Tuning a minibinder against a Thioalkalivibrio antitoxin

The starting design was an 80-residue helical minibinder laid across its target, the antitoxin of a type II RES/Xre toxin-antitoxin system from an unclassified Thioalkalivibrio. All structures and binding effects described here were predicted by computer, and none was measured in a laboratory.

Target sequence: MTTTTENATPNRPDQARTFRFDTQQARKRVTVYGLVAKMIGIETKARPIQGKDGPYAHIIETVRLGLPARSLEQIGQSYGIPRVTLVHLAGVSETTYKRRLSKNERLDPEASDRAYRVARIAALAETIFEDHGKAKRWMNTYNRVLEEVPINLLDTEAGTELVETVLHRIDHGVFS

Starting binder sequence: MKSPAERAAESRELARQLRAFMRRYGPQLPSPEVAAAFFRAENEEQISDPAQREMLARVIDEFLDEYEAELRRASGEPPR

Here is the predicted structure of the unmutated complex.
């Protein structure tokens, strides 16, 4: 149950506010990361180092190693992305992609970074809509604000920024 | 300047918050190390005091040490 109820802890400067972690935004960041981690297969036991080794260090390591081609295939199946679109978004030929799938191989780092971009937006949509089916439909349906189907904009960083901006506006109640 | 008792109280409160975070959000994250990284990053955005940042790091390391020790006991390995 995700609630709108704020934490009722007494407001004292040195105890309650400094170490709170239950703001709605912080909870959403954790949820988005958890979904991304499952999509790209993060497995690490490295302990965090201040700032630099935040949660993004593990994503960077995974992308540099290369995402399993199977992970990208599962993302496409989960969010209804046709394979021709999926390989375009990742910047990999269909021939190369099929070969890596059949051999249970990893994508190269460049394709993996682009696949991470798709995963991040899918996770954000799912977190904001709180419903996988709604997120899937939204990503695959023409959007009047974007003047495009959202998934088709994820082939560039600029397009991805536009999609992300619209999702955040929906989250803050600007769009219905 | 804060007293040793005040700093000990802050450390206990931070450890309590870390345990609550791990209980609530840990299951949806891939490992306790990733969960600790989130806890650290979110708190460091709001903490400017270097002593408190150092305390945060120590609380996290102690938690992860205890977690590793529990795993060893569960696997039947000696505590050393």
């Amino acid at each position: 149950m995700t609630t709108t109820t704020e934490n009722a802890t007494p407001n004292r400067p040195d105890q309650a506010r400094t170490f709170r972690f239950d703001t709605q935004q912080a909870r959403k960041r954790v949820t988005v990361y958890g979904l991304v981690a499952k999509m790209i297969g993060i497995e690490t036991k490295a302990r965090p180092i201040q700032g630099k080794d935040g949660p993004y260090a593990h994503i960077i390591e995974t992308v540099r190693l290369g995402l399993p081609a199977r992970s990208l295939e599962q993302i496409g199946q989960s969010y209804g992305i046709p394979r021709v679109t999926l390989v375009h978004l990742a910047g990999v030929s269909e021939t190369t992609y099929k070969r890596r799938l059949s051999k249970n191989e990893r994508l190269d780092p460049e394709a993996s970074d682009r696949a991470y971009r798709v995963a991040r937006i899918a996770a954000l949509a799912e977190t904001i809509f709180e419903d996988h089916g709604k997120a899937k439909r939204w990503m695959n349906t023409y959007n009047r604000v974007l003047e495009e189907v959202p998934i088709n904009l994820l082939d560039t960083e600029a397009g991805t920024e536009l999609v992300e901006t619209v999702l955040h506006r929906i989250d803050h109640g600007v769009f219905s | 300047m804060k007293s040793p008792a005040e700093r000990a109280a802050e450390s206990r409160e931070l450890a309590r918050q870390l345990r609550a975070f791990m209980r609530r959000y840990g299951p949806q994250l891939p490992s306790p190390e990733v969960a600790a990284a989130f806890f650290r990053a979110e708190n460091e955005e709001q903490i400017s005091d270097p002593a408190q940042r150092e305390m945060l790091a120590r609380v996290i390391d102690e938690f992860l040490d205890e977690y590793e020790a529990e795993l060893r006991r569960a696997s039947g390995e000696p505590p050393r």

The binder's first helix lay against a target loop carrying Phe19 and Phe21. Its next loop and second helix covered the target's helical Val30 and Tyr33 and reached toward Pro55 and His58. Salt bridges joined binder Glu42 to target Arg29 and binder Asp65 to target Arg47. Each trial made one change to the binder and was compared with the reference, meaning the best design up to that point.

The first trial was Arg53Asn, in the third helix, where the arginine only grazed target Gln50. Our model estimated that it left binding about the same, so the starting design remained the reference. The asparagine made no lasting contact, while binder Ala41 picked up target Lys52 and binder Ala37 lost target Gly54. The arginine's light touch had probably contributed little.

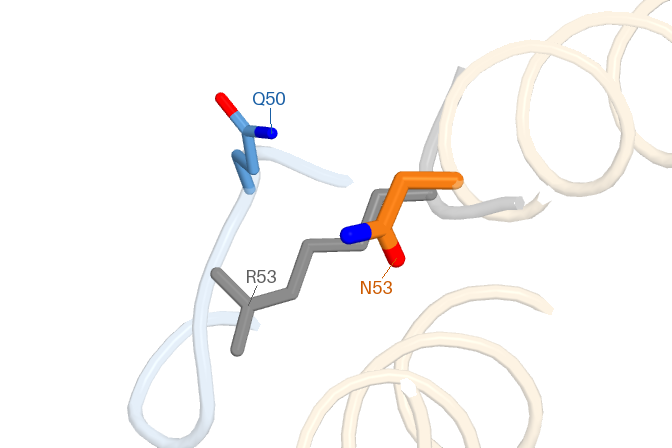
Arg53Asn near target Gln50, with the old side chain in gray, the new one in orange and target residues in blue. Each close-up shows one of several predicted models, with close polar atoms joined by dashes; the description keeps to bonds found in a majority of the models.

Glu13Asn replaced a first-helix residue that brushed target Gln15. The resulting binder was predicted to bind about as well as before, and the change was not kept. Asn13 brushed target Ala16 instead, and a few contacts were traded elsewhere. This position seemed too peripheral for its charge to matter much.

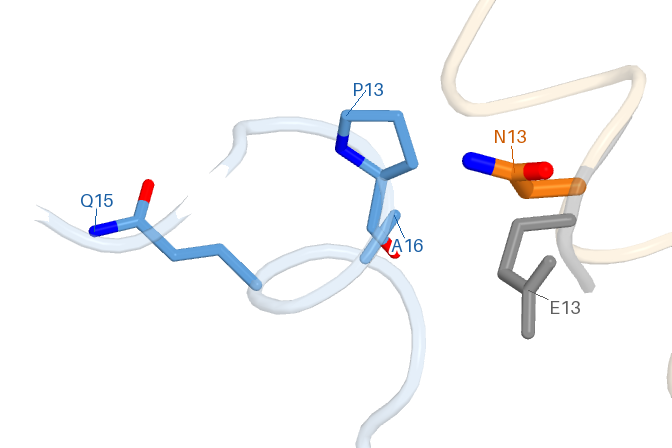
Glu13Asn with target Pro13, Gln15 and Ala16.

Arg40Val changed a second-helix residue that rested against target Ile49 and Gln50. As modeled, it appeared to impair binding, and it was dropped. The variant could not be placed reliably on the target, so its contacts were unknown. Valine is short and branches close to the backbone, which may have cost both reach and helix stability.

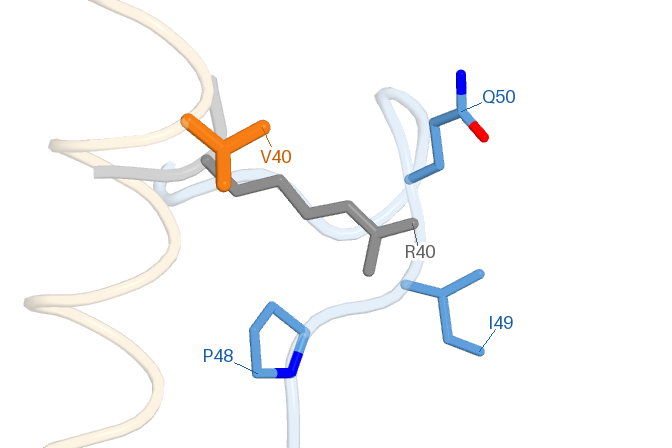
Arg40Val, overlaid on the reference's pose, with target Pro48, Ile49 and Gln50.

Leu14Met altered a first-helix leucine that leaned on target Phe19. With methionine present, the binder's predicted hold stayed much the same, and so did the reference. Met14 did not keep up the contact, although binder Leu64 gained one with target Pro48. Either the leucine's contact was worth little or the gain elsewhere offset its loss.

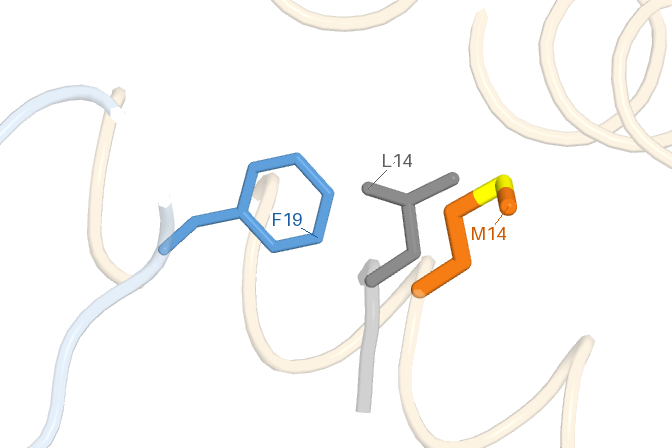
Leu14Met beside target Phe19.

Gly26Ala came next, late in the first helix, where the glycine had no regular contact with the target. Our model estimated that it boosted binding, and this variant became the reference. The alanine had no such contact either, but the binder settled differently. Its Leu18 now met target Phe21 and its Phe21 met target Ala26, while a few contacts disappeared, including a hydrogen bond from binder Ser31 to the backbone of target Thr44. Alanine favors a helix more than glycine does, so it may have steadied the segment presenting these side chains.

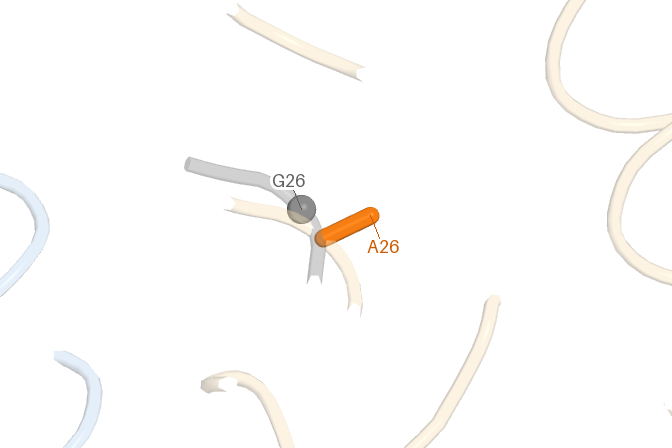
Gly26Ala, with no target residue close enough to be drawn.

Val34Glu put an acid in the second helix, where valine had nestled against target Tyr33 and His58. It made the binder a weaker partner in the prediction and was discarded. Glu34 formed hydrogen bonds to both residues and also touched target Ile42. Those bonds probably failed to repay the cost of drawing a charged group out of water and into a largely nonpolar patch.

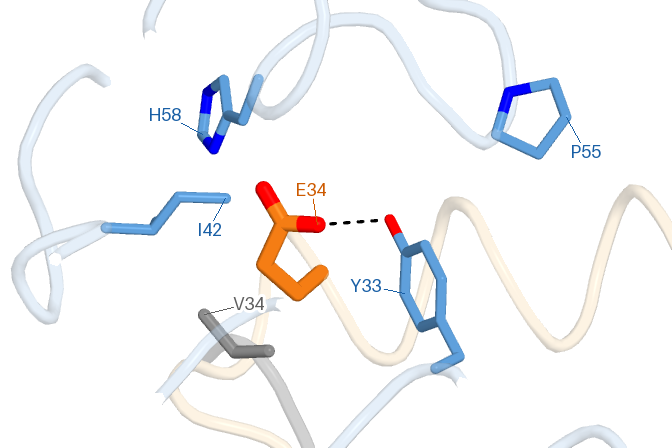
Val34Glu among target Tyr33, Ile42, Pro55 and His58.

Lys2Leu changed a residue at the binder's N-terminus that stayed clear of the target. In the model it appeared to impair binding severely, and it was not kept. The leucine also stayed clear, yet the binder moved, losing the Leu18 and Phe21 contacts gained with Gly26Ala and picking up others. Nothing in the contacts explained how so remote a change did this.

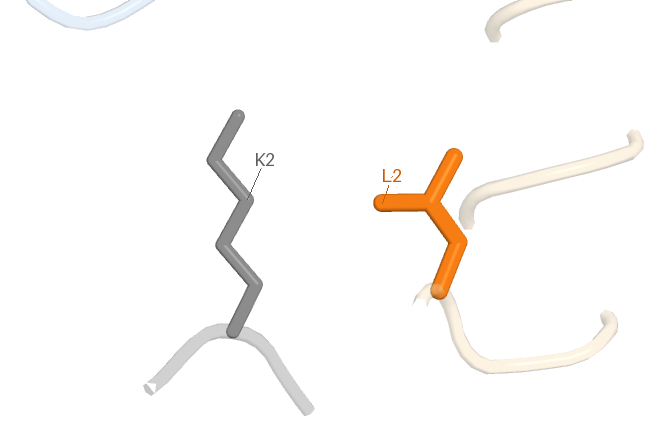
Lys2Leu, with the old binder overlaid on the new pose and no target residue near enough to show.

Leu29Gly removed a side chain from the loop after the first helix, where it had covered target Val30 and Tyr33. With glycine there, the predicted hold loosened greatly, and the reference stood. No trustworthy arrangement of the complex emerged. The change likely both uncovered a hydrophobic patch and made the loop floppier.

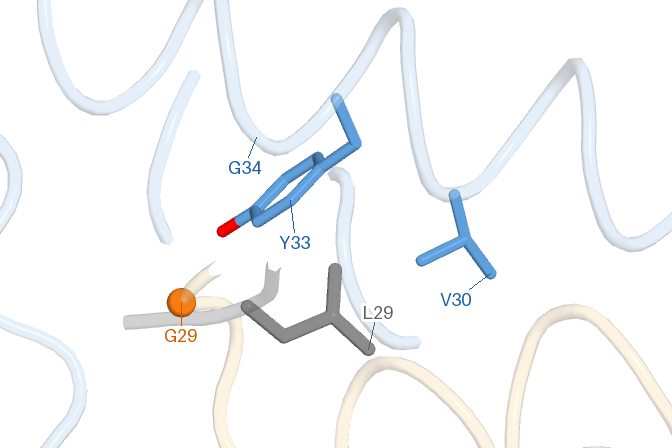
Leu29Gly with target Val30, Tyr33 and Gly34.

Glu10Asp shortened a first-helix side chain that had no consistent target contact. Our model estimated that it diminished binding sharply, so it was set aside. Asp10 skimmed target Phe19, and the binder moved, losing the same contacts as with Lys2Leu. Aspartate suits helices less well than glutamate, which may have unsettled this one, though the contacts alone did not account for so large an effect.

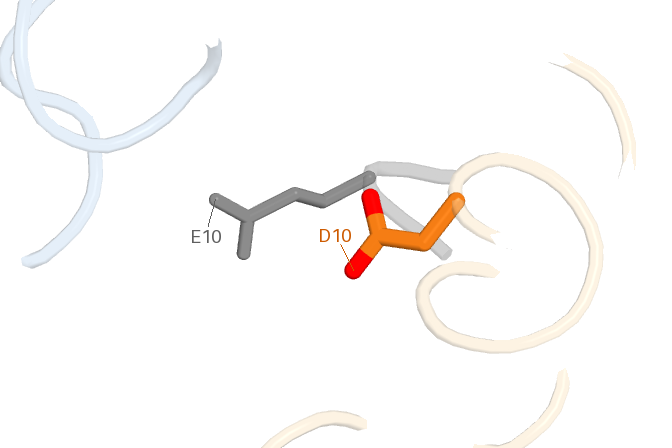
Glu10Asp, with the old binder overlaid on the new pose and no target residue within drawing range.

Phe21His changed the first-helix ring that sat against target Ala26, Arg27 and Val30. The altered binder was predicted to bind far worse and was not carried forward. His21 gave up those contacts, instead touching target Phe21 and hydrogen bonding to its backbone. The smaller, more polar ring was probably a poor cover for the nonpolar face of the target's helix.

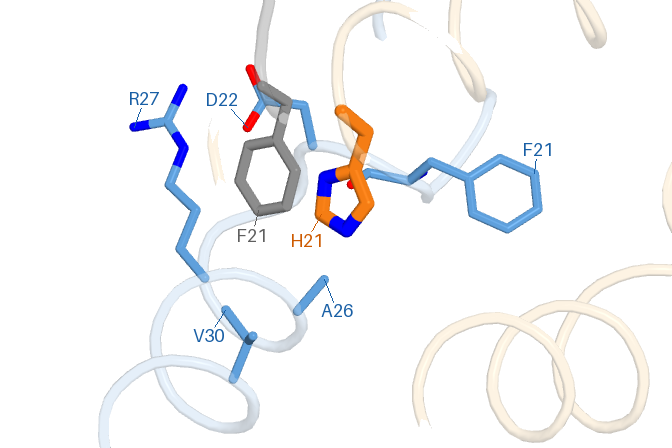
Binder Phe21His with target Phe21, Asp22, Ala26, Arg27 and Val30.

Glu33Arg reversed a charge in the second helix, at a residue that lay against target His58 in the reference. The modeled reversal appeared to impair binding, and it was dropped. Arg33 only skimmed target Ile49, and as the binder repositioned, its Val34 lost target His58 and its Leu18 lost target Phe21. A positive charge may have been unwelcome near the target's Lys45 and Arg47, which the glutamate had touched in the starting design.

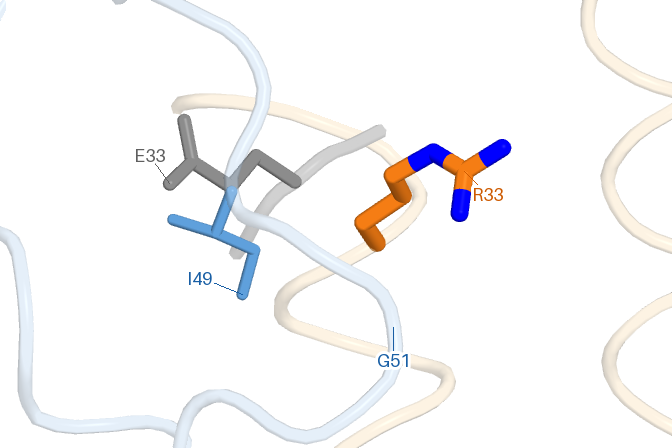
Glu33Arg near target Ile49 and Gly51, with the old binder overlaid on the new pose.

Phe21Tyr added a hydroxyl to the binder ring that contacted target Ala26, Arg27 and Val30. With tyrosine present, the predicted hold tightened, and this design, still carrying Gly26Ala, became the reference. Tyr21 kept target Ala26 and Val30, reached target Phe21 and Asp22, and hydrogen bonded to the backbone of Ala26. Nearby, binder Gln17 gained hydrogen bonds to the backbone of target Phe19 and Phe21, and binder Arg24 formed a salt bridge with target Asp22. Histidine had also offered a hydrogen bond, so tyrosine's advantage was probably that it added one while preserving the larger ring's nonpolar cover.

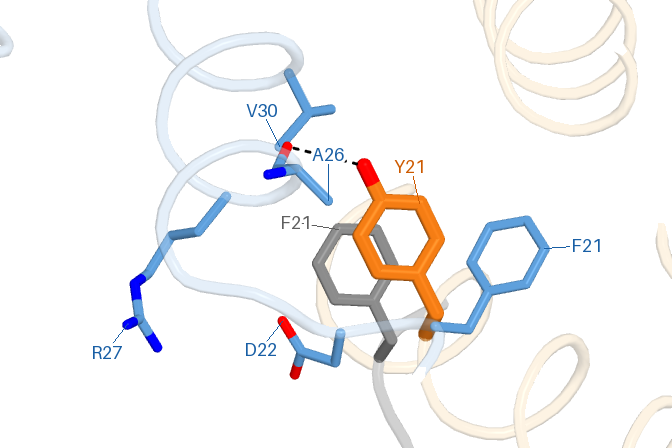
Binder Phe21Tyr with target Phe21, Asp22, Ala26, Arg27 and Val30.

Ile47Val trimmed a residue in the loop after the second helix that touched both Phe19 and Phe21 of the target. Our model estimated that it diminished binding, and the isoleucine stayed. Val47 reached only Phe19, the binder shifted, and the salt bridge from binder Arg24 to target Asp22 was among the losses. The isoleucine's extra carbon seemed necessary to span both rings.

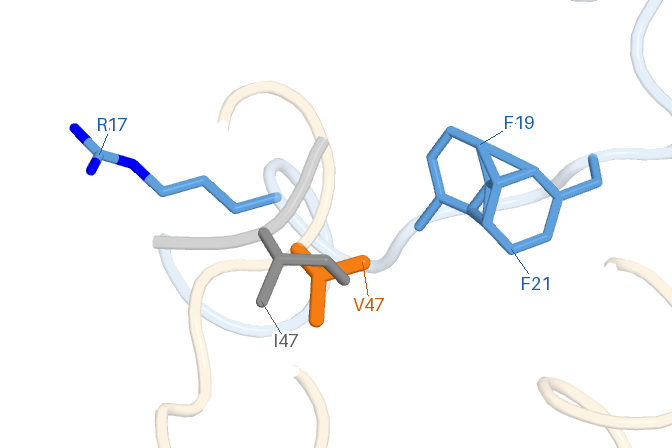
Ile47Val with target Arg17, Phe19 and Phe21.

Ala37Glu enlarged a second-helix residue that lightly touched target Gly54, Pro55 and His58. This binder was predicted to bind worse, leaving the reference in place. Glu37 pressed against Gly54 and hydrogen bonded to His58, but across the interface binder Arg24 and Tyr25 lost their polar links to target Asp22. The larger, charged side chain may have nudged the binder enough to strain those distant contacts.

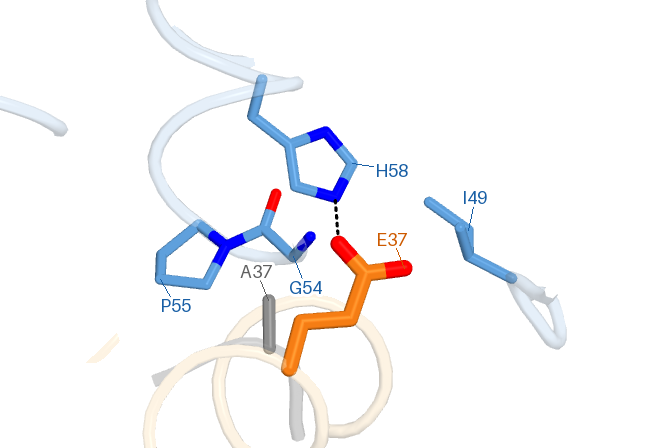
Binder Ala37Glu with target Ile49, Gly54, Pro55 and His58.

Gln46Tyr replaced a second-helix glutamine that lay against target Phe21 and hydrogen bonded to its backbone. In the model it appeared to impair binding, and it was not kept. Tyr46 bonded to target Arg29 instead, and the binder moved, its Gln17 also losing a bond to the backbone of target Phe21. The bulky ring apparently could not reproduce glutamine's fit along that loop.

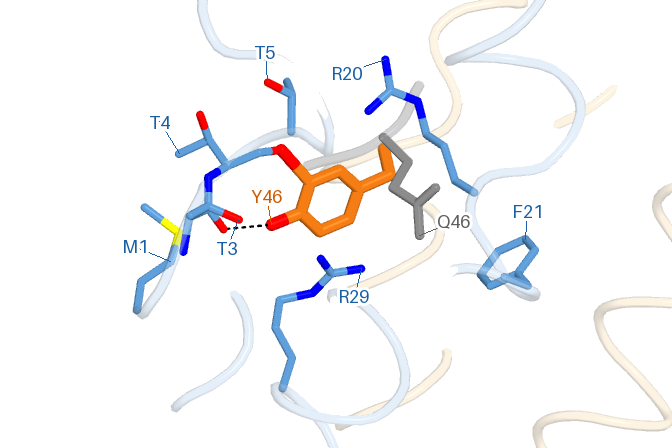
Gln46Tyr with target Arg20, Phe21 and Arg29 and several residues of the target's N-terminus.

The best design overall combined Gly26Ala and Phe21Tyr. It was predicted to bind far better than the starting design, and its interface was modeled with confidence.

Final binder sequence: MKSPAERAAESRELARQLRAYMRRYAPQLPSPEVAAAFFRAENEEQISDPAQREMLARVIDEFLDEYEAELRRASGEPPR

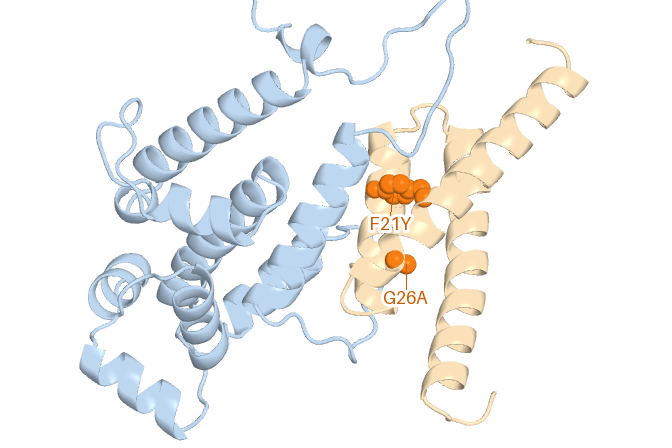
The final complex, with the target in pale blue, the binder in pale orange and the side chains that differ from the start as orange spheres.

Against this target, the predictions favored hydrophobic cover for two neighboring patches. On the helix bearing target Val30 and Tyr33, that meant binder Tyr21, leucine at 29 and a compact nonpolar residue at 34, alongside the untested Tyr25 and Phe38. On the loop bearing target Phe19 and Phe21, it meant isoleucine at 47, supported by Leu18. Polar contacts completed the fit, with binder Gln17 and Gln46 bonding to that loop's backbone, Arg24 pairing with target Asp22 and Glu42 with target Arg29. Away from the contact surface, alanine was preferred to glycine at binder position 26.

The predictions disfavored shrinking the binder's side chains at 21, 29, 40 or 47, and placing glutamate at 34 or 37, arginine at 33 or tyrosine at 46. Even changes at the outlying positions 2 and 10 proved costly in the model. A new hydrogen bond was favored only where it came without sacrificing nonpolar cover or the contacts around it.